# A nanobody against an FMN-binding domain protein: design review

The target is an FMN-binding domain-containing protein from a Bacteroidota bacterium, possibly a single domain of it. The site combines β-strand surface with an adjacent helix and loops, presenting exposed backbone, hydrophobic side chains and basic residues.

Target sequence: MKKGVGIFVFCIISINCLAQYDMNFAPKQLTKEIKNTYQCEHAVLIRLNDSLVLDSLHERYYKIGHCQQHTGYVFIGRVKTCRAGVCSLPDKFSNEGYEYFDYFILFDSTATVRAVKIFNYEASHGHEITVKKWLNQFIGFDASYELVVGKNVDAISGATISVHSITYDISLRTSILKQYISGLFQTKQISNLYEQQ

Starting nanobody, numbered sequentially along the chain: QVQLQESGGGLVQAGGSLRLSCAASGRTSKLYRAGWFRQAPGKEREFVAAIRWKDGSTNYADSVKGRFTISRDNAKNTVYLQMNSLKPEDTAVYYCAANLTRGTILIFDYWGQGTQVTVSS

Structure prediction before any mutation:
Amino acid sequence: MKKGVGIFVFCIISINCLAQYDMNFAPKQLTKEIKNTYQCEHAVLIRLNDSLVLDSLHERYYKIGHCQQHTGYVFIGRVKTCRAGVCSLPDKFSNEGYEYFDYFILFDSTATVRAVKIFNYEASHGHEITVKKWLNQFIGFDASYELVVGKNVDAISGATISVHSITYDISLRTSILKQYISGLFQTKQISNLYEQQ
Amino acid sequence: QVQLQESGGGLVQAGGSLRLSCAASGRTSKLYRAGWFRQAPGKEREFVAAIRWKDGSTNYADSVKGRFTISRDNAKNTVYLQMNSLKPEDTAVYYCAANLTRGTILIFDYWGQGTQVTVSS
Repeated sequence: MKKGVGIFVFCIISINCLAQYDMNFAPKQLTKEIKNTYQCEHAVLIRLNDSLVLDSLHERYYKIGHCQQHTGYVFIGRVKTCRAGVCSLPDKFSNEGYEYFDYFILFDSTATVRAVKIFNYEASHGHEITVKKWLNQFIGFDASYELVVGKNVDAISGATISVHSITYDISLRTSILKQYISGLFQTKQISNLYEQQ
Repeated sequence: QVQLQESGGGLVQAGGSLRLSCAASGRTSKLYRAGWFRQAPGKEREFVAAIRWKDGSTNYADSVKGRFTISRDNAKNTVYLQMNSLKPEDTAVYYCAANLTRGTILIFDYWGQGTQVTVSS
């Protein structure tokens, strides 16, 4: 059933399960990490145009302004993970929740990754990606090369979906921001990037 | 879930005054701060002033201190920017912005479409 009315009715009936996990766009970890990374006590975050994302309910870019002459950017968003079997079963009428985690990326003024932090992990497997030492592998990524699990990103046994999901998302978000900063970004171009996943 | 509409922009001579208004609608009960930003042609958007909704405490950019005053009317869900002693460098599009989240870092998620202020020599 692809009619909007039918889908809307199911969403309303099961909305209690989904609505209880509203996206937190201001986790205290974000404030702490901005201060540590940029040594910035008076940062102002300015939301960038939603054309940079497909799901503005769970994804946002910010520009960091007024940060002791530093300029930088933030991505904060939700990454859906899939349980084995659930993602391969196209049950359109089952109202099963997806597992996910919420994280942010801090970028410098050139869209080079300066920090990655997961602040909410709502999946049954893959907690190993929340470890700072593992996430620090992404520091310095600037979309000038490909991130490849098993080569330049450590694989983690028992966390395959989460490792690949965050690696792909970091690569995507960095690439989009790089294009935005360089003036090459267009709404049509972002749609092509999302389609190639 | 908050919509913002600026008004009061226009052309003014250097040394003159202008008052901007920003009407907020939607779920305004969650407003924590409102603020003004500006963007001159070819420049980045910069902070001008902010006011905390509950107690009216204010913050100003150094470039406007003593000349600009931010205020609000909680009953009308409206924020104002009184701009005095205007200079040509104050020429910009002025944006109203809303912050709905507590914290020491100011996060402005909701924006108006902007109103042009032009200060002639």

All structures and outcomes here are computed, not measured, and real binding may differ.

Initially, the binder's CDR3 runs along a target strand, with L106 and F108 hydrogen-bonding backbone to backbone with target A43, L45 and R47. Binder framework residues F37 and W111 rest against target I46, and binder E44 forms a salt bridge with target K63. Each variant is built from and compared with the reference, the best design so far.

## K30E/D109E

Binder K30, in CDR1, has no stable target contact. CDR3's D109 lies against target R47 and Y62, hydrogen-bonds to Y62 and forms a salt bridge with R60. Predicted binding is far weaker than the reference's. The model cannot place the variant reliably, and either mutation could be responsible.

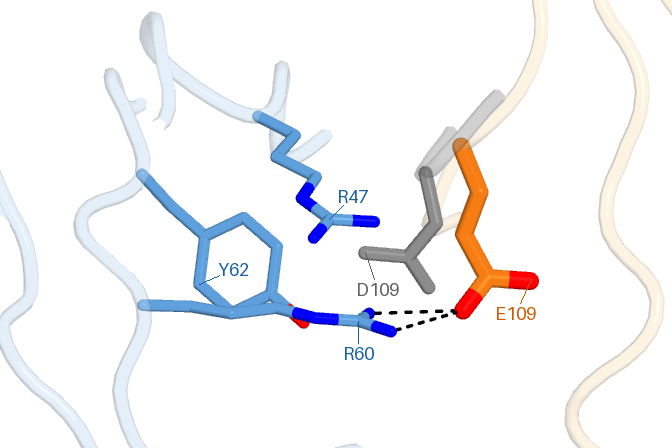
D109E beside target R47, R60 and Y62, with the old side chain gray, the new one orange and target residues blue. These views use one predicted model apiece and draw its polar contacts as dashes; the text follows the consensus of the predictions, so the two can differ.

## D109E

Alone, this mutation keeps the charge facing target R60 and lengthens the side chain by a methylene. The variant greatly underperforms the reference in prediction, again with no dependable binding mode. D109E is thus enough to upset this background, perhaps because the longer acid fits poorly between target R60 and Y62.

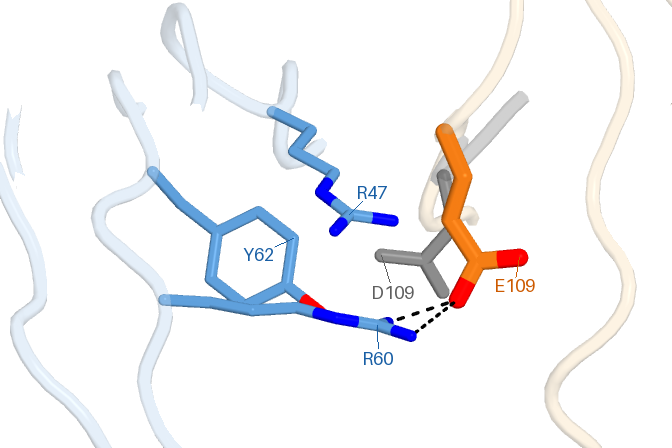
D109E with target R47, R60 and Y62.

## R33N/I105L/D109E

The same mutation is joined by changes at CDR1's R33, which lacks lasting contacts, and CDR3's I105, which touches target T31, I34, A43 and L45. The variant is predicted to bind tighter and becomes the reference.

L105 instead meets target A26, L30 and T31, while N33 makes no stable contact. E109 keeps target R47 and R60 but loses Y62. Binder F47 gains target V44, binder T101 and I107 leave target A26, and L106 loses its backbone bond to target A43. This reseating may accommodate the glutamate, though the roles of R33N and I105L cannot be separated.

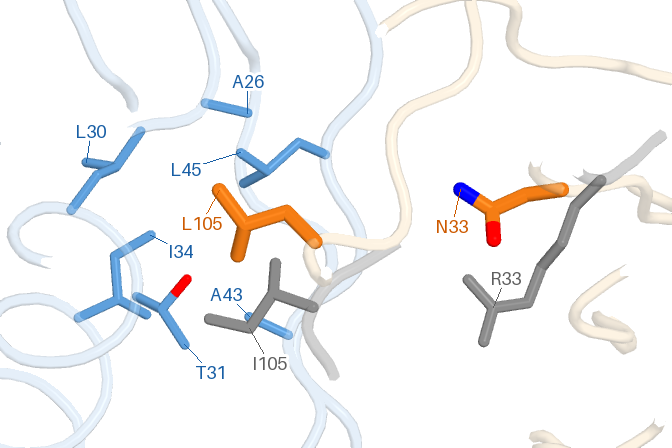
I105L and R33N with target A26, L30, T31, I34, A43 and L45.

## L106M/I107Q/F108M

Binder L106 and F108 cover target V44 and pair with the strand's backbone, while I107 lies against target L45 and Y62. These mutations are expected to weaken the complex.

The methionines preserve their predecessors' contacts, and Q107 adds hydrogen bonds to target Y62 and the F25 backbone. Binder R52 and E109 also gain bonds to target H42 and Y62, respectively. The contacts do not explain the decline; burying an amide or adding flexible side chains may carry a cost.

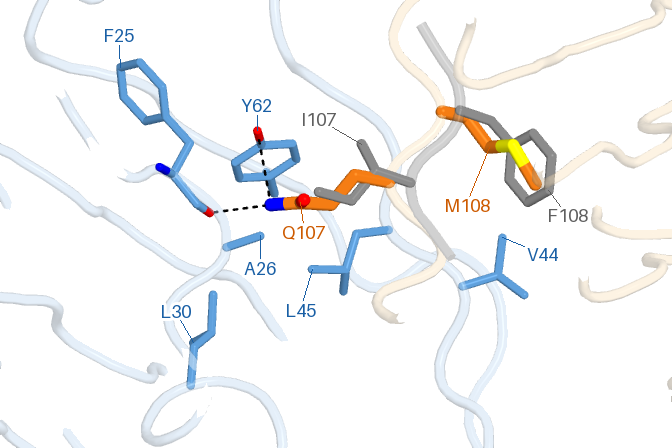
I107Q and F108M with target F25, A26, L30, V44, L45 and Y62.

## K30E/D55S

Neither binder K30 nor CDR2's D55 consistently touches the target. Modelled recognition improves, and this variant becomes the reference. The new residues also lack stable contacts, so any effect is presumably indirect, perhaps through loop conformation or a slightly more negative charge facing a basic site.

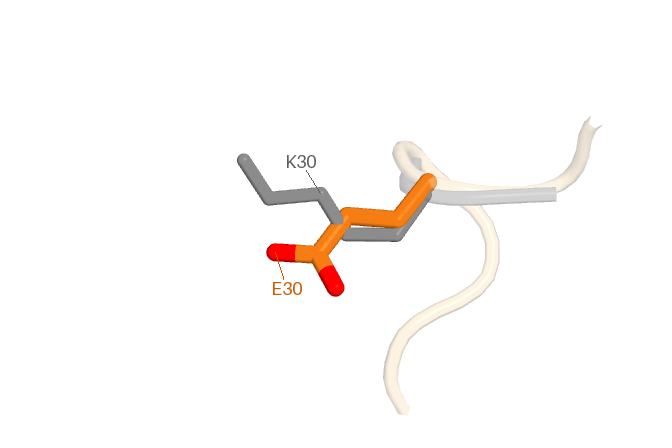
K30E, with the old binder laid onto the new pose and no target residue close enough to draw.

## N99S/E109D

CDR3's N99 has no regular target partner, while E109 now forms salt bridges with target R47 and R60. Predicted affinity falls. S99 makes no stable contact. D109 regains the hydrogen bond to target Y62 but loses the R47 salt bridge, and binder T101 loses a hydrogen bond that it makes to target R60 in the reference. In this background, the shorter acid may lack the necessary reach.

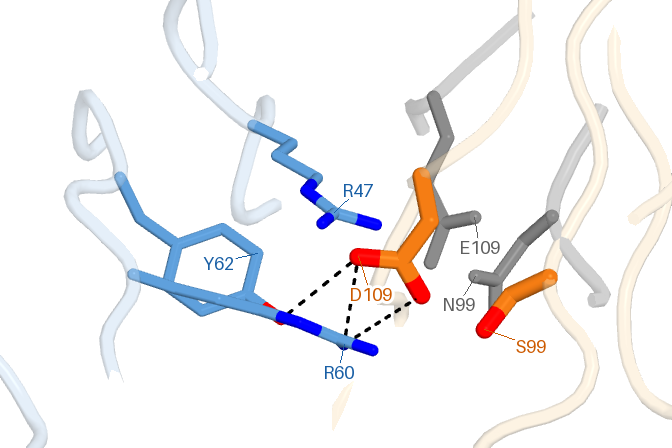
E109D and N99S with target R47, R60 and Y62.

## R102L/F108L

CDR3's R102 only grazes target A26, whereas F108 covers target V44 within the paired strand. Computed binding is much weaker than the reference's, and no trustworthy complex emerges. Losing the aromatic ring is a plausible cause, but neither mutation is isolated.

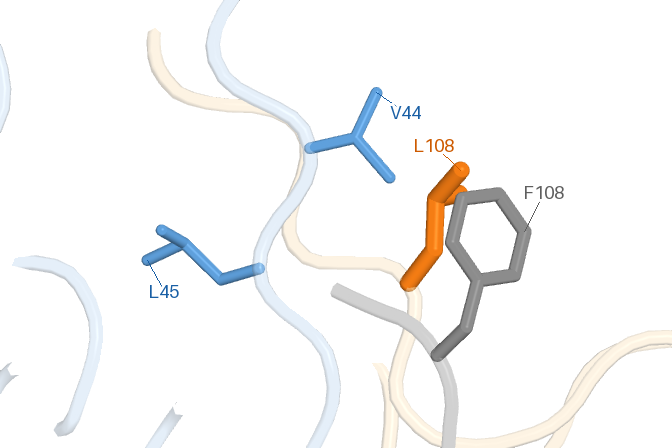
F108L with target V44 and L45.

## Y32N

Binder Y32, in CDR1, makes no persistent target contact. The variant performs about like the reference in prediction and is not carried forward. N32 is equally uninvolved, suggesting that the interface does not need this ring.

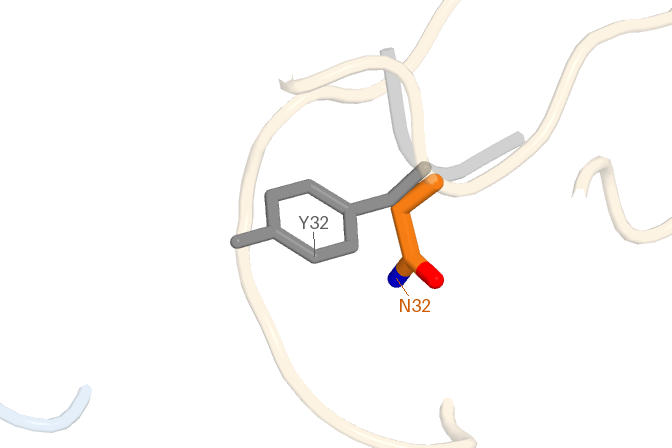
Y32N, with no target residue close enough to draw.

## L105D/F108M

Binder L105 sits against target A26, L30 and T31, and F108 against target V44. The variant is predicted to bind far more weakly, with no reliable placement. A carboxylate on this largely nonpolar patch would be costly to desolvate. F108M retained a defined complex earlier, which points toward L105D without proving it responsible.

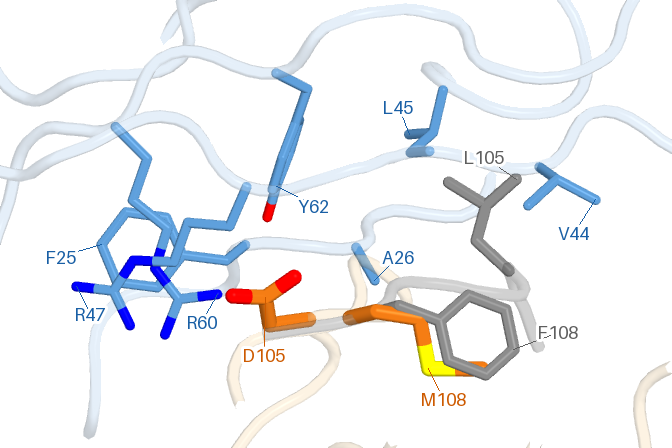
F108M and L105D, laid onto the earlier design's pose, with target F25, A26, V44, L45, R47, R60 and Y62.

## N99S

Binder N99, without a stable target contact, now changes alone. The mutation is expected to strengthen the complex and joins the reference. S99 does not engage the target, but binder I107 regains target A26, so the smaller residue may let CDR3 settle differently. This also implicates E109D in the decline of N99S/E109D.

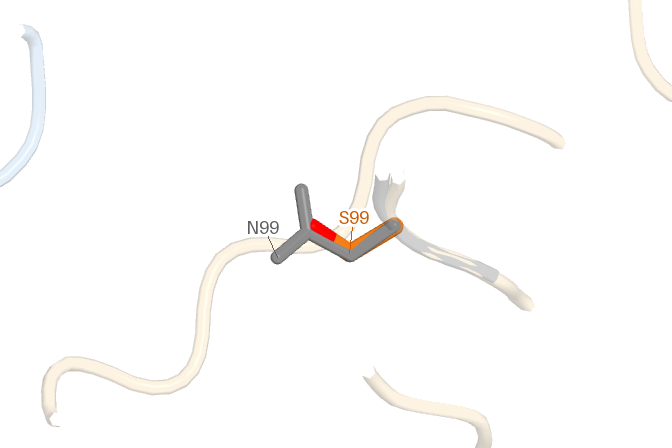
N99S, with no target residue close enough to draw.

## R102I

Binder R102 brushes target A26. Modelled recognition is about equal to the reference's, so arginine stays. I102 makes the same marginal contact. The positive charge appears dispensable, which makes F108L the likelier problem in R102L/F108L.

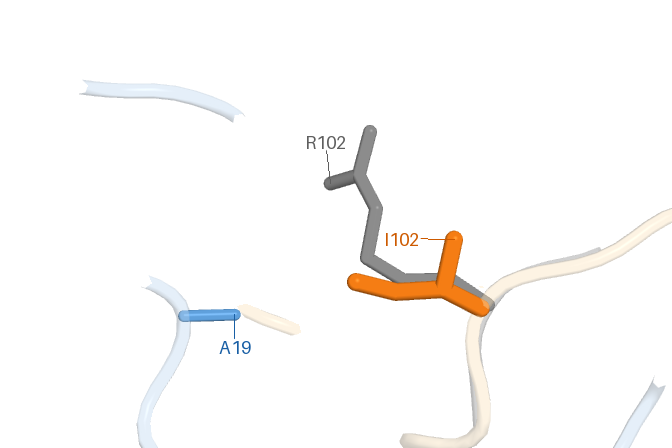
R102I with target A19.

## L106F/F108L/E109Y

Binder L106 and F108 contact target V44 and the strand backbone, and E109 pairs with target R47 and R60. Predicted affinity drops sharply, and the model finds no convincing arrangement. Tyrosine cannot form those salt bridges, and redistributing bulk over target V44 may add to the damage.

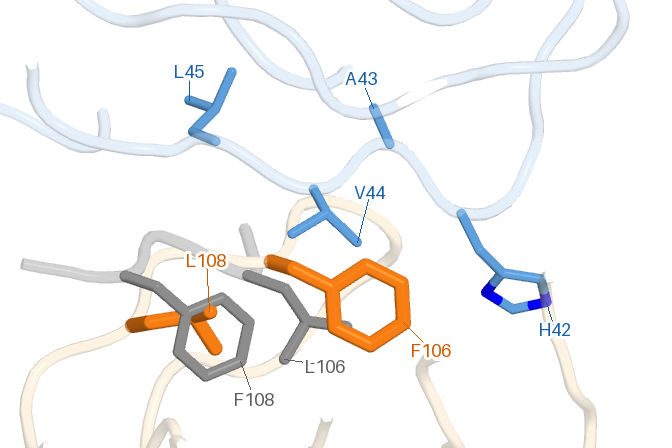
L106F and F108L with target H42, A43, V44 and L45.

## T101D

CDR3's T101 rests against target F25 and hydrogen-bonds to target R60. Computed binding is far weaker than the reference's. Despite its complementary charge, D101 scarcely reaches R60 and leaves F25. Binder F37 and L105 also lose target V44 and T31, respectively. Threonine probably suits this spot by offering both a methyl group and a hydroxyl.

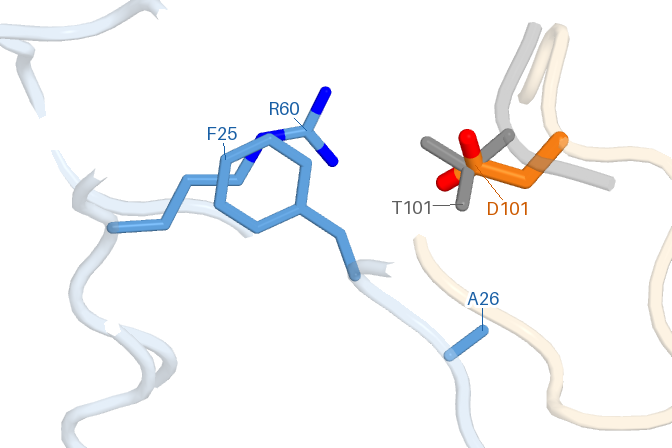
T101D with target F25, A26 and R60.

## K54S/T104D/E109D

CDR2's K54 has no stable contact, CDR3's T104 skims target T31, and E109 pairs with target R47 and R60. The variant falls far below the reference in prediction.

S54 and D104 gain no contacts. D109 keeps target R60 and bonds to Y62 but loses R47, while binder T101 loses target F25 and R60. This echoes N99S/E109D, although the other mutations may contribute.

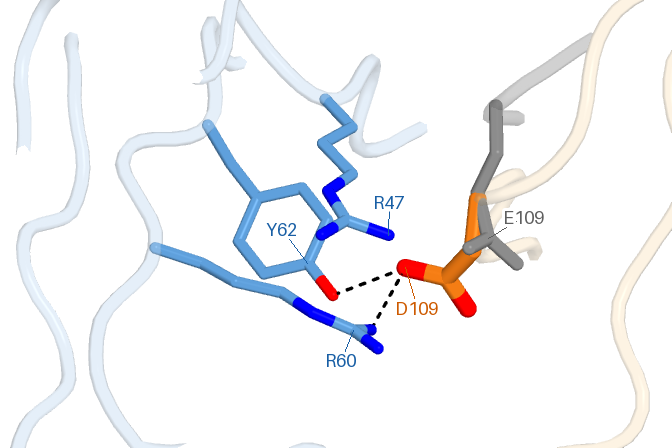
E109D with target R47, R60 and Y62.

## L105M/I107A/F108W

Binder L105 touches target L30 and T31, I107 touches target A26, L45 and Y62, and F108 covers target V44 while bonding to the L45 and R47 backbone. The variant is predicted to bind much more weakly.

The binder shifts. M105 additionally reaches target I34 and L45, but A107 loses target A26 and W108 keeps only the backbone bond to target L45. Binder F37, T101 and L106 lose target I46, F25 and V44, respectively. The larger indole and smaller alanine may together unseat the strand.

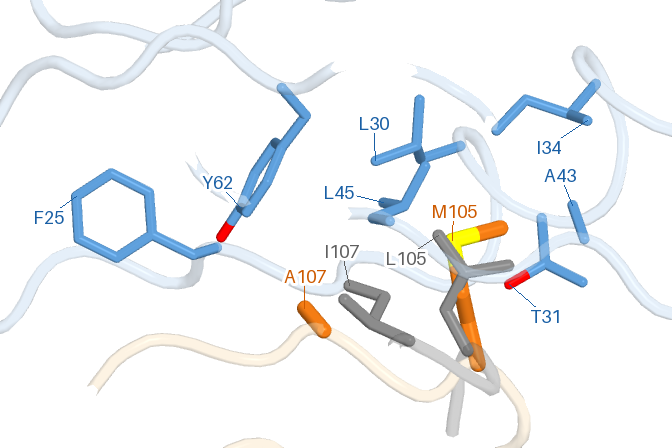
L105M and I107A with target F25, L30, T31, I34, A43, L45 and Y62.

## The final design and what the target wants

The best design carries K30E/R33N/D55S/N99S/I105L/D109E. It is predicted to bind far better than the start, with a confidently modelled interface.

Final sequence: QVQLQESGGGLVQAGGSLRLSCAASGRTSELYNAGWFRQAPGKEREFVAAIRWKSGSTNYADSVKGRFTISRDNAKNTVYLQMNSLKPEDTAVYYCAASLTRGTLLIFEYWGQGTQVTVSS

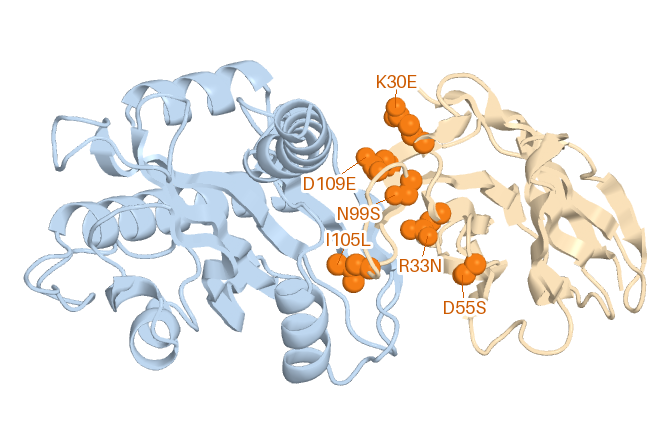
The final complex, with the target pale blue, the binder pale orange and side chains that differ from the start as orange spheres.

The predictions favor a hydrophobic CDR3 strand paired with the backbone of target L45 and R47. Binder L106 and F108 cover target V44, I107 meets target A26, L45 and Y62, and L105 meets target L30 and T31. Binder framework aromatics F37, F47 and W111 extend this surface across target V44, I46 and H66, with binder E44 pairing with target K63.

Target R47 and R60 favor an acid at binder position 109: glutamate in the final background, though aspartate in the starting one. Threonine at binder position 101 serves both target F25 and R60, and serine at 99 appears to help indirectly. Binder positions 32 and 102 tolerate the single mutations tried.

The predictions argue against aspartate at binder position 101 and, less directly, against charge at 105 or replacing F108, changes tested only in combination. Extra hydrogen bonds or a nearby opposite charge do not by themselves improve predicted binding.